# Substitutions in a minibinder against a bacterial (2Fe-2S) ferredoxin domain-containing protein

The target is a bacterial (2Fe-2S) ferredoxin domain-containing protein.

Target sequence: MSAERLYYRCHVFCCTNQRVDGHRRGCCESRGANKLREYLKARSKSLKLKDIRINTSKCLDRCELGPTMVIYPEGVWYTYRTNEDVDEILERHILKGERVERLILHPDQNEPDEARINSTAGRAAE

Starting minibinder: REFYNGAVYLILDGFPNYGPIHILIMRDEDGKYHVVAAAAYRKLSEEIIERIIKKADKLLEEPSEETLEEIAERAVREVLSQ

Computed backbone of the complex, before any changes:
């Protein structure tokens, strides 16, 4: 009963903040955030997912790790760089409730973990 | 409740024309809080979202005994009531 009173099962907040070109921290938008968000929206629509909401946000203070998103109510933070990354987040986290460990951002993380992001552990080889 | 990196996620009731309002607040490097996103069942225009963000920033700059939730709710209510 309580799930039927919720309008959306989860909210995805995608940082699409834009900064001036050359800003020291960069920004999620210059790293392609909005294009990846539009891909996520298109995939969710093609799967006919009516119980998730994909939103934009101002800066999530993780610019160096961008693009970033956070998914509520779970409060899980991801970095993502490709349509494949978006597909994995959608298919595993959003659809199955799993975590995409290679893409999770940890609270104390200050920079990308390139080895982890590109890891094939727990995935089929490309 | 409070999440990673000082993020605060709020669900505000009491807006019948919009349904529950979802607010994401971030703490910046100076320790100051900012509303960075707002969403509702009835889609909020970008203009309305920006007005909420600006109103909340103004209210958060002022000394107050209100909680973050109370300030965010007041900002949303003032914007949506005009």
């Amino acid at each position: 009963m309580s799930a039927e009173r919720l309008y959306y099962r989860c909210h995805v907040f995608c940082c699409t903040n834009q900064r001036v070109d050359g800003h020291r921290r960069g920004c999620c938008e210059s790293r392609g955030a909005n294009k990846l968000r539009e891909y996520l929206k298109a995939r969710s629509k093609s799967l006919k997912l009516k119980d998730i909401r994909i939103n934009t946000s101002k800066c999530l203070d993780r610019c160096e790790l961008g693009p970033t998103m956070v998914i509520y109510p779970e409060g899980v933070w991801y970095t993502y760089r490709t349509n494949e990354d978006v597909d994995e987040i959608l298919e595993r986290h959003i659809l199955k409730g799993e975590r995409v460990e290679r893409l999770i951002l940890h609270p104390d993380q200050n920079e990308p973990d390139e080895a982890r992001i590109n890891s094939t552990a727990g995935r089929a080889a490309e | 409740r409070e999440f990673y990196n000082g993020a605060v996620y709020l669900i505000l009731d009491g807006f019948p024309n919009y349904g529950p309002i979802h607010i994401l607040i971030m703490r910046d490097e100076d320790g100051k809080y900012h509303v960075v996103a707002a969403a509702a069942y009835r889609k909020l225009s970008e203009e309305i979202i920006e007005r909420i963000i600006k109103k909340a920033d103004k209210l958060l700059e002022e000394p107050s005994e209100e909680t973050l939730e109370e300030i965010a709710e007041r900002a949303v209510r003032e914007v949506l009531s005009q």

All structures and binding outcomes here are predictions from modelled interfaces, not measurements.

## Variant 1: L24R, V36N, E50A

In the starting binder, Leu24 lies against target Phe13 and Tyr72. Val36 pairs its backbone with that of target Lys58, while Glu50 forms a salt bridge to the same lysine.

The variant is a far poorer predicted binder and is dropped. It cannot be placed reliably on the target. Burying a charged arginine against aromatic rings is one plausible cost, though the three effects cannot be separated.

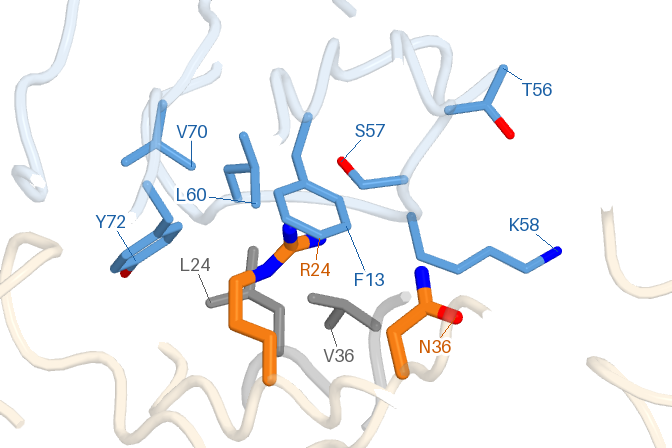
L24R and V36N laid onto the earlier pose near target Phe13, Lys58 and Tyr72, with old side chains gray, new ones orange and target residues blue. Dashes in these pictures mark polar contacts in a single prediction; the description keeps to bonds found in a majority of the models.

## Variant 2: Y9L, H22N, M26W

Binder Tyr9 touches target Phe13 and Tyr72, His22 meets target His11, and Met26 rests on target Leu60 and Trp77.

Predicted affinity decreases, so the starting design stays. The new contacts are uncertain, but leucine and asparagine may underfill spaces that rings occupied, while tryptophan may crowd its site.

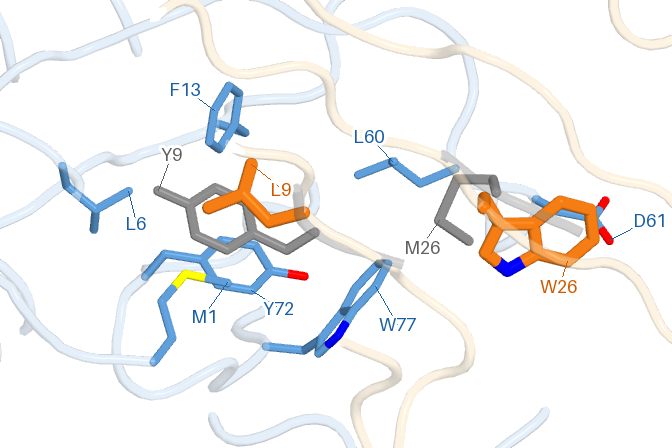
M26W and Y9L near target Phe13, Leu60, Tyr72 and Trp77.

## Variant 3: F3L

Phe3, in the binder's N-terminal loop, only grazes target Gly75.

Predicted binding is essentially unchanged, and the substitution is not kept. Leu3 makes no lasting contact, suggesting that neither hydrophobic side chain contributes much here.

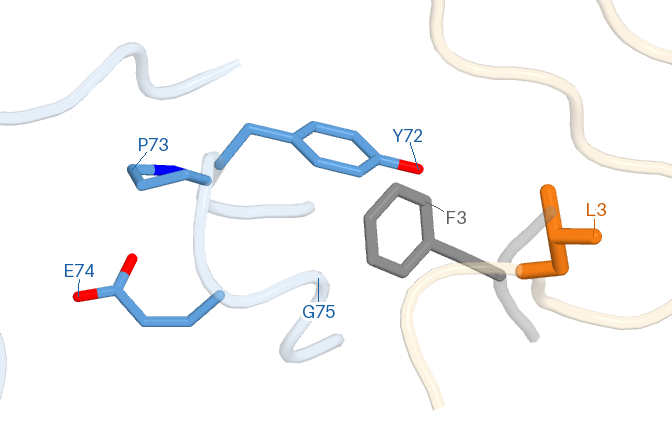
F3L beside target Tyr72, Pro73, Glu74 and Gly75.

## Variant 4: Y4F, A37G, A39N

Binder Tyr4 lies against target Trp77 and Pro107. On the binder's third strand, Ala37 touches target Phe13 and Ser57, and Ala39 brushes target His11 and Asn55.

The modelled interface deteriorates, and the set is discarded. No dependable pose emerges. Glycine may contribute by removing a packing methyl group and loosening the strand.

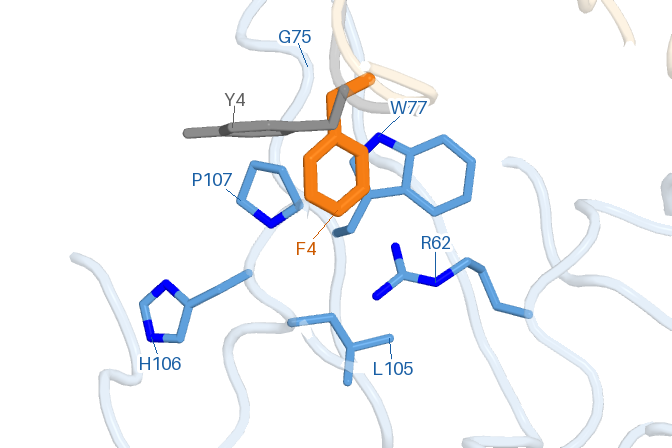
Y4F near target Arg62, Trp77 and Pro107.

## Variant 5: Y4S, Y9V, Y41A

Three binder tyrosines become smaller residues. Tyr4 contacts target Trp77 and Pro107, Tyr9 contacts target Phe13 and Tyr72, and the loop residue Tyr41 contacts target Tyr7 and Tyr8.

A large predicted loss follows, leaving the starting design in place. The binding geometry is unresolved, but stripping aromatic surface from three patches at once probably removes too much packing.

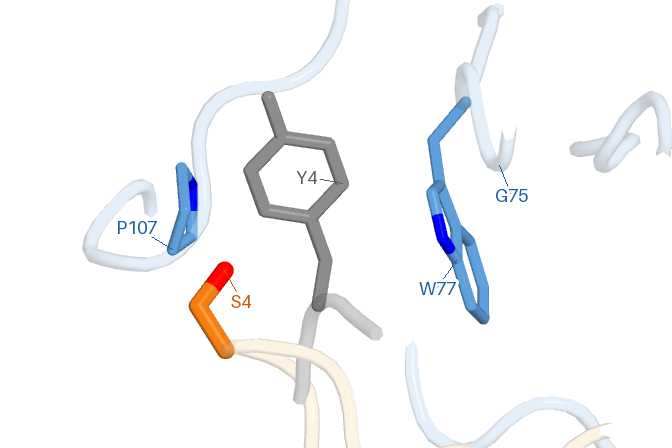
Y4S laid onto the earlier pose beside target Gly75, Trp77 and Pro107.

## Variant 6: F3Y, A39S, Y41E

Binder Phe3 skims target Gly75, Ala39 just reaches target His11 and Asn55, and Tyr41 leans on target Tyr7 and Tyr8.

Expected affinity stays about level, and nothing is carried forward. Tyr3 grazes target Trp77. Ser39 hydrogen-bonds to target His11 and Asn55 and touches Phe13. Glu41 retains contact with both target tyrosines and adds backbone hydrogen bonds to target Tyr8 and Arg53. The new bonds may only repay the cost of taking polar groups out of water.

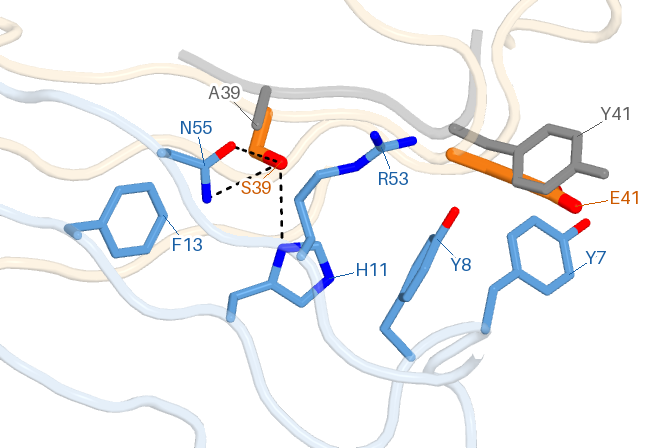
Y41E and A39S among target Tyr7, Tyr8, His11, Arg53 and Asn55.

## Variant 7: E50Y

Glu50, on the binder's first helix, forms a salt bridge with target Lys58.

The prediction hardly moves, so the starting design remains. Tyr50 has no steady partner, while binder Glu29 gains a salt bridge to target Arg25. The original bridge is apparently dispensable or offset by the new one.

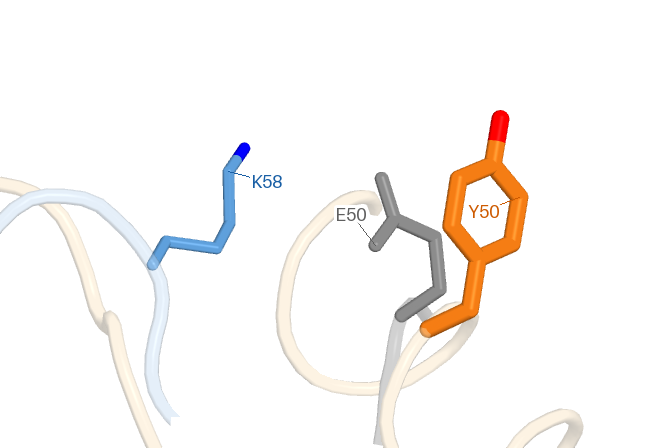
E50Y beside target Lys58.

## Variant 8: P20F, E29W, A37D

In the binder's loops, Pro20 rests on target Tyr7, and Glu29 lightly contacts target Arg25 and Asp61. Binder Ala37 sits against target Phe13 and Ser57.

The combination is expected to reduce affinity greatly and is set aside. It yields no trustworthy pose. Aspartate is a reasonable suspect, since it puts a charge where a methyl group met an aromatic ring, although either bulky loop residue could also interfere.

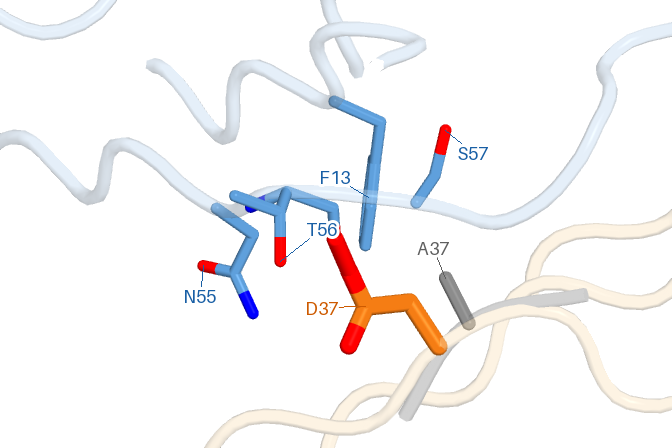
A37D near target Phe13, Asn55, Thr56 and Ser57.

## Variant 9: F3P, Y4R, A39D

Binder Phe3 has only marginal contact with target Gly75, as does Ala39 with target His11 and Asn55. Tyr4 packs against target Trp77 and Pro107.

This is a better predicted binder and becomes the best design so far. Pro3 now rests on target Pro107, and Arg4 lies along target Arg62, although close to the like charge of target Arg25. Asp39 forms a salt bridge with target Arg53 and a hydrogen bond with Asn55. Elsewhere, binder Tyr9 gains packing and a hydrogen bond with target His11, and His22 reaches target Tyr8.

Charge pairing at position 39 is a plausible source of the gain, but the rearranged loop may share the credit.

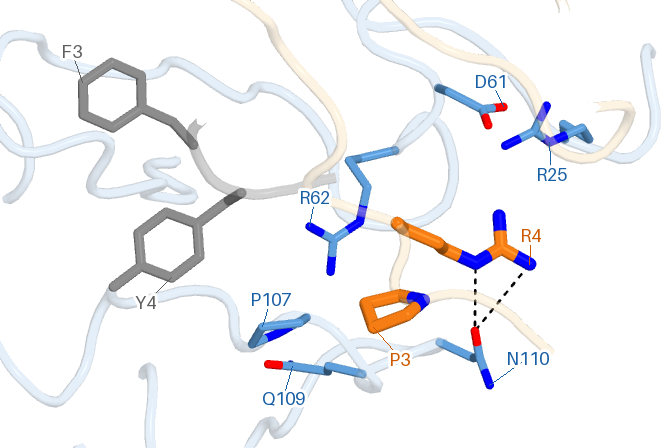
Y4R and F3P near target Arg25, Arg62 and Pro107, with the old binder laid onto the new pose.

## Variant 10: V8A, Y9F, E50K

Binder Val8 has no stable target contact. Its neighbour Tyr9 hydrogen-bonds to target His11 and nestles among His11, Phe13 and Tyr72, while Glu50 pairs with target Lys58.

Predicted affinity decreases sharply, and variant 9 stands. No reliable complex is obtained. Phenylalanine lacks tyrosine's hydrogen-bonding hydroxyl, and Lys50 may repel target Lys58, a harsher change than the neutral E50Y.

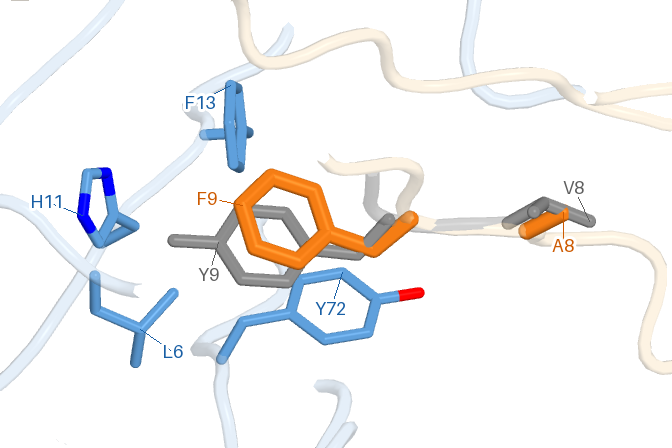
Y9F and V8A near target His11, Phe13 and Tyr72.

## Variant 11: N5D, A38S, E50R

Asn5, in the binder's N-terminal loop, hydrogen-bonds to target Arg62 and touches Trp77 and Pro107. Ala38 brushes target Asn55, and Glu50 pairs with target Lys58.

The modelled interface deteriorates greatly, so none is retained. With the pose uncertain, the cause is too. Position 50 again brings positive charge toward a lysine, and Asp5 may be poorly solvated beside nonpolar rings.

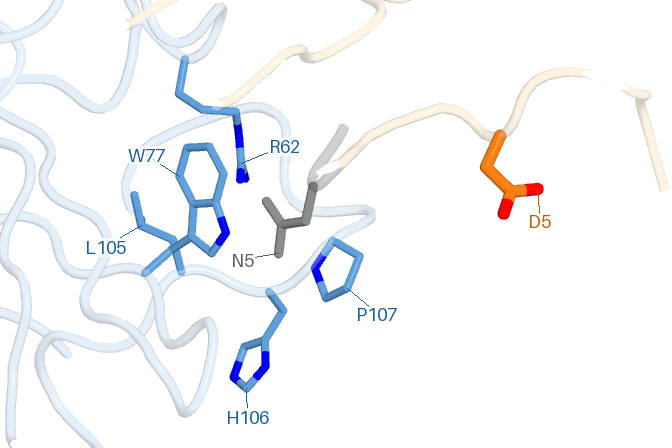
N5D laid onto the earlier pose near target Arg62, Trp77 and Pro107.

## Variant 12: L24Y, A40P, E50A

Binder Leu24 contacts target Phe13 and Tyr72, Ala40 now has no persistent partner, and Glu50 bridges to target Lys58.

The result is a large predicted loss, and variant 9 is kept. The new contacts cannot be assigned. Tyrosine may be too large and polar for the leucine site, and proline, which lacks a backbone NH, may distort the end of the third strand.

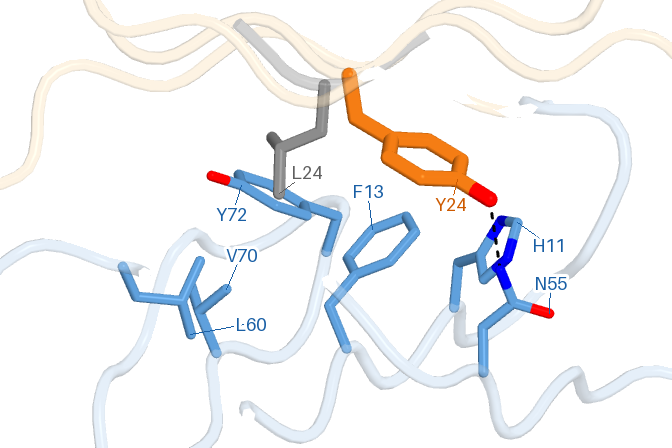
L24Y among target Phe13, Leu60, Val70 and Tyr72.

## Variant 13: H22Y

His22, on the binder's second strand, lies against target Tyr8 and His11.

The substitution is expected to enhance affinity and joins the best design so far. Tyr22 preserves both contacts and adds a hydrogen bond to the backbone of target Leu6. Because it is the only change, the gain belongs to it. The longer side chain probably reaches a backbone partner that histidine cannot, without sacrificing ring packing.

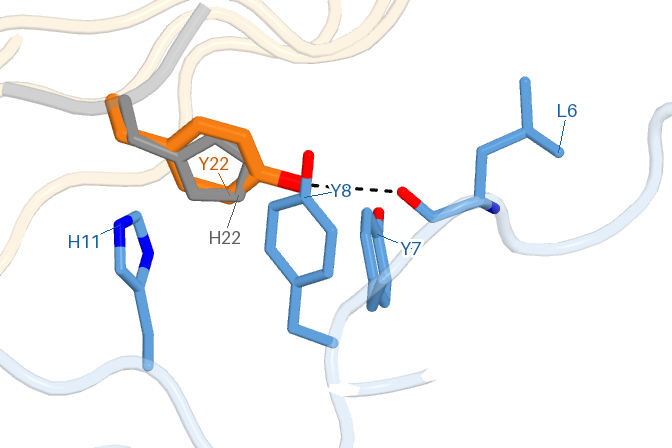
H22Y beside target Leu6, Tyr7, Tyr8 and His11.

## Variant 14: V36F

Val36, on the binder's third strand, packs against target Lys58, and their backbones share a hydrogen bond.

This change alone gives a far poorer predicted binder, so valine stays. The variant has no well-defined placement. Compact, beta-branched valine suits a strand, whereas a phenyl ring may keep the two backbones from approaching closely enough to pair.

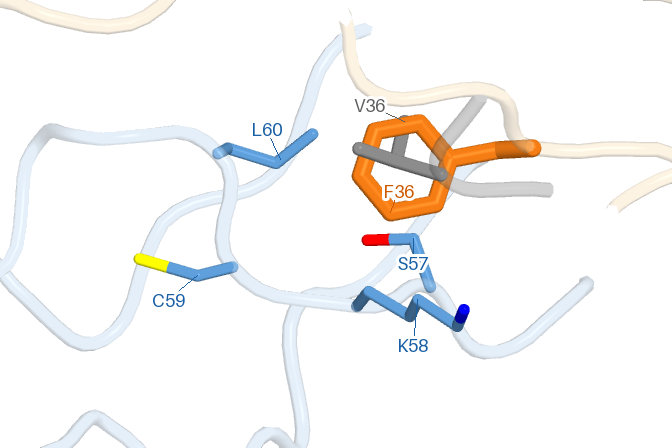
V36F laid onto the earlier pose beside target Ser57, Lys58, Cys59 and Leu60.

## Variant 15: L24I, M26T, D39A

Binder Leu24 touches target Phe13 and Tyr72, Met26 spans target Leu60 and Trp77, and Asp39 bonds with target Arg53 and Asn55.

Predicted affinity falls steeply, and variant 13 remains the best design so far. Ile24 keeps both aromatic partners, but Thr26 reaches only Leu60, and Ala39 trades its polar bonds for contact with target Phe13. Target Tyr7 loses binder Ile11 and Asp13 while gaining Tyr41, and binder Ile53 meets target Lys58. The new packing apparently cannot replace the lost salt bridge, hydrogen bonds and reach to Trp77.

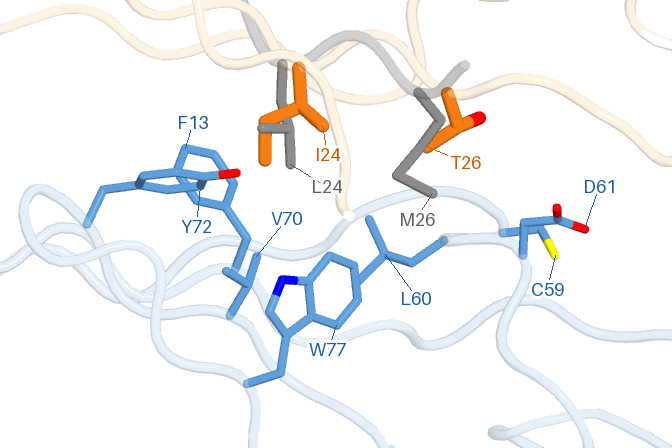
L24I and M26T near target Phe13, Leu60, Tyr72 and Trp77.

## Variant 16: R1Q, I11V, R27K

Binder Arg1 and Arg27 make no sustained target contact, while Ile11, on the first strand, touches target Tyr7.

The modelled interface improves, and all three substitutions are carried forward. Gln1 just reaches target Asn110, and neither Val11 nor Lys27 holds a contact. Binder Asp13 stops packing against target Tyr7, and binder Lys43 is no longer close to target Arg53. Reduced repulsion may help, but the contacts do not clearly explain the gain.

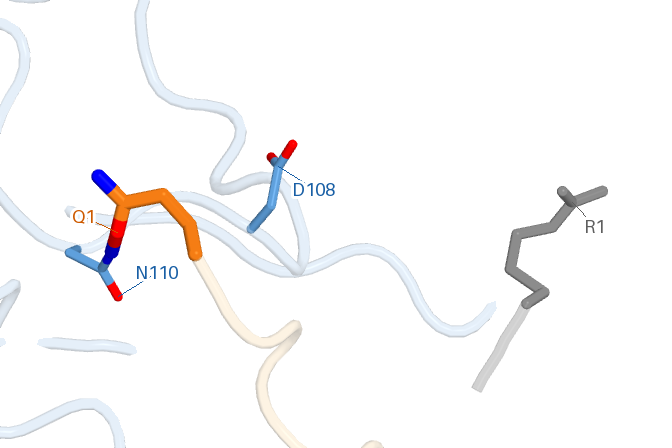
R1Q near target Asp108 and Asn110, with the old binder laid onto the new pose.

## Variant 17: G6L, L24F, Y41F

Gly6, in the binder's N-terminal loop, skims target Arg62 and Trp77. Leu24 meets target Phe13 and Tyr72, and Tyr41 rests on target Tyr8.

Together they bring a predicted loss and are not adopted. Leu6 finds no steady partner, Phe24 adds target Leu60 and Val70 to its contacts, and Phe41 adds target Leu6. Binder Arg4 now brings its charge near that of target Arg62. This repulsion, crowding at position 24 or the loss of glycine's flexibility may outweigh the broader packing.

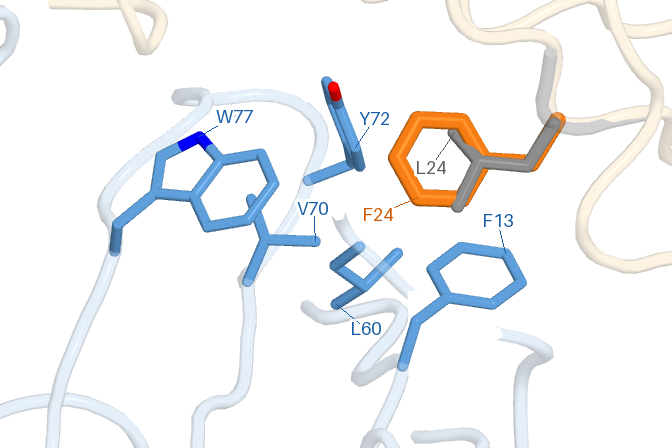
L24F among target Phe13, Leu60, Val70, Tyr72 and Trp77.

## The final design

Variant 16 is the best design overall and a far better predicted binder than the start. It carries R1Q, F3P, Y4R, I11V, H22Y, R27K and A39D.

Final sequence: QEPRNGAVYLVLDGFPNYGPIYILIMKDEDGKYHVVAADAYRKLSEEIIERIIKKADKLLEEPSEETLEEIAERAVREVLSQ

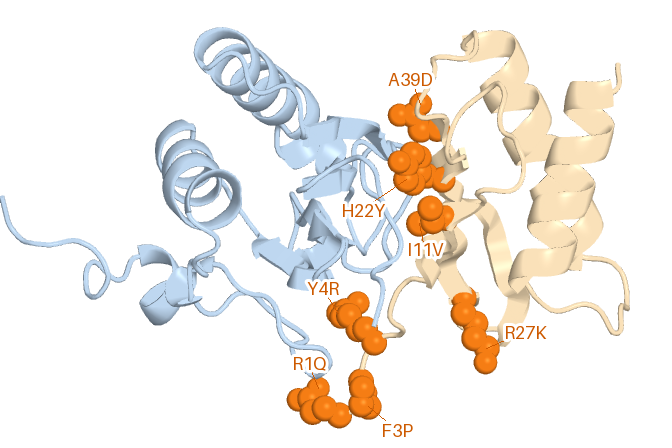
The final complex, with the target pale blue, the binder pale orange and side chains that differ from the start as orange spheres.

## What this target wants from a binder

The predictions favor a sheet that presents well-fitted hydrophobic side chains. Binder Leu24 meets target Phe13 and Tyr72, the long Met26 reaches target Leu60 and Trp77, and the small Ala37 fits against target Phe13 and Ser57. A compact Val36 accompanies backbone pairing with target Lys58.

Beside this core, they favor rings that both pack and hydrogen-bond: binder Tyr9 bonds to target His11, and Tyr22 to the backbone of target Leu6. An acidic residue at binder position 39 complements target Arg53 and Asn55, while Pro20 and Tyr41 cover target Tyr7 and Tyr8, respectively. In the final N-terminal loop, Pro3 and Ala7 rest on target Pro107 and Trp77, and Asn5 makes a backbone hydrogen bond to target Arg62. Binder Arg4 forms a salt bridge with target Glu64 and hydrogen-bonds to the target backbone at Asp61, Pro107 and Gln109.

The predictions disfavor a bulky ring at binder position 36. That lesson and the benefit of Tyr22 rest on single substitutions. More tentatively, since these changes come in groups, they argue against replacing Tyr9, shortening Met26, removing the charge of Asp39, putting charge or rings at position 24, and using glycine or aspartate at 37. Position 50 can lose its salt bridge with little predicted effect, but both variants with a positive charge there fare far worse.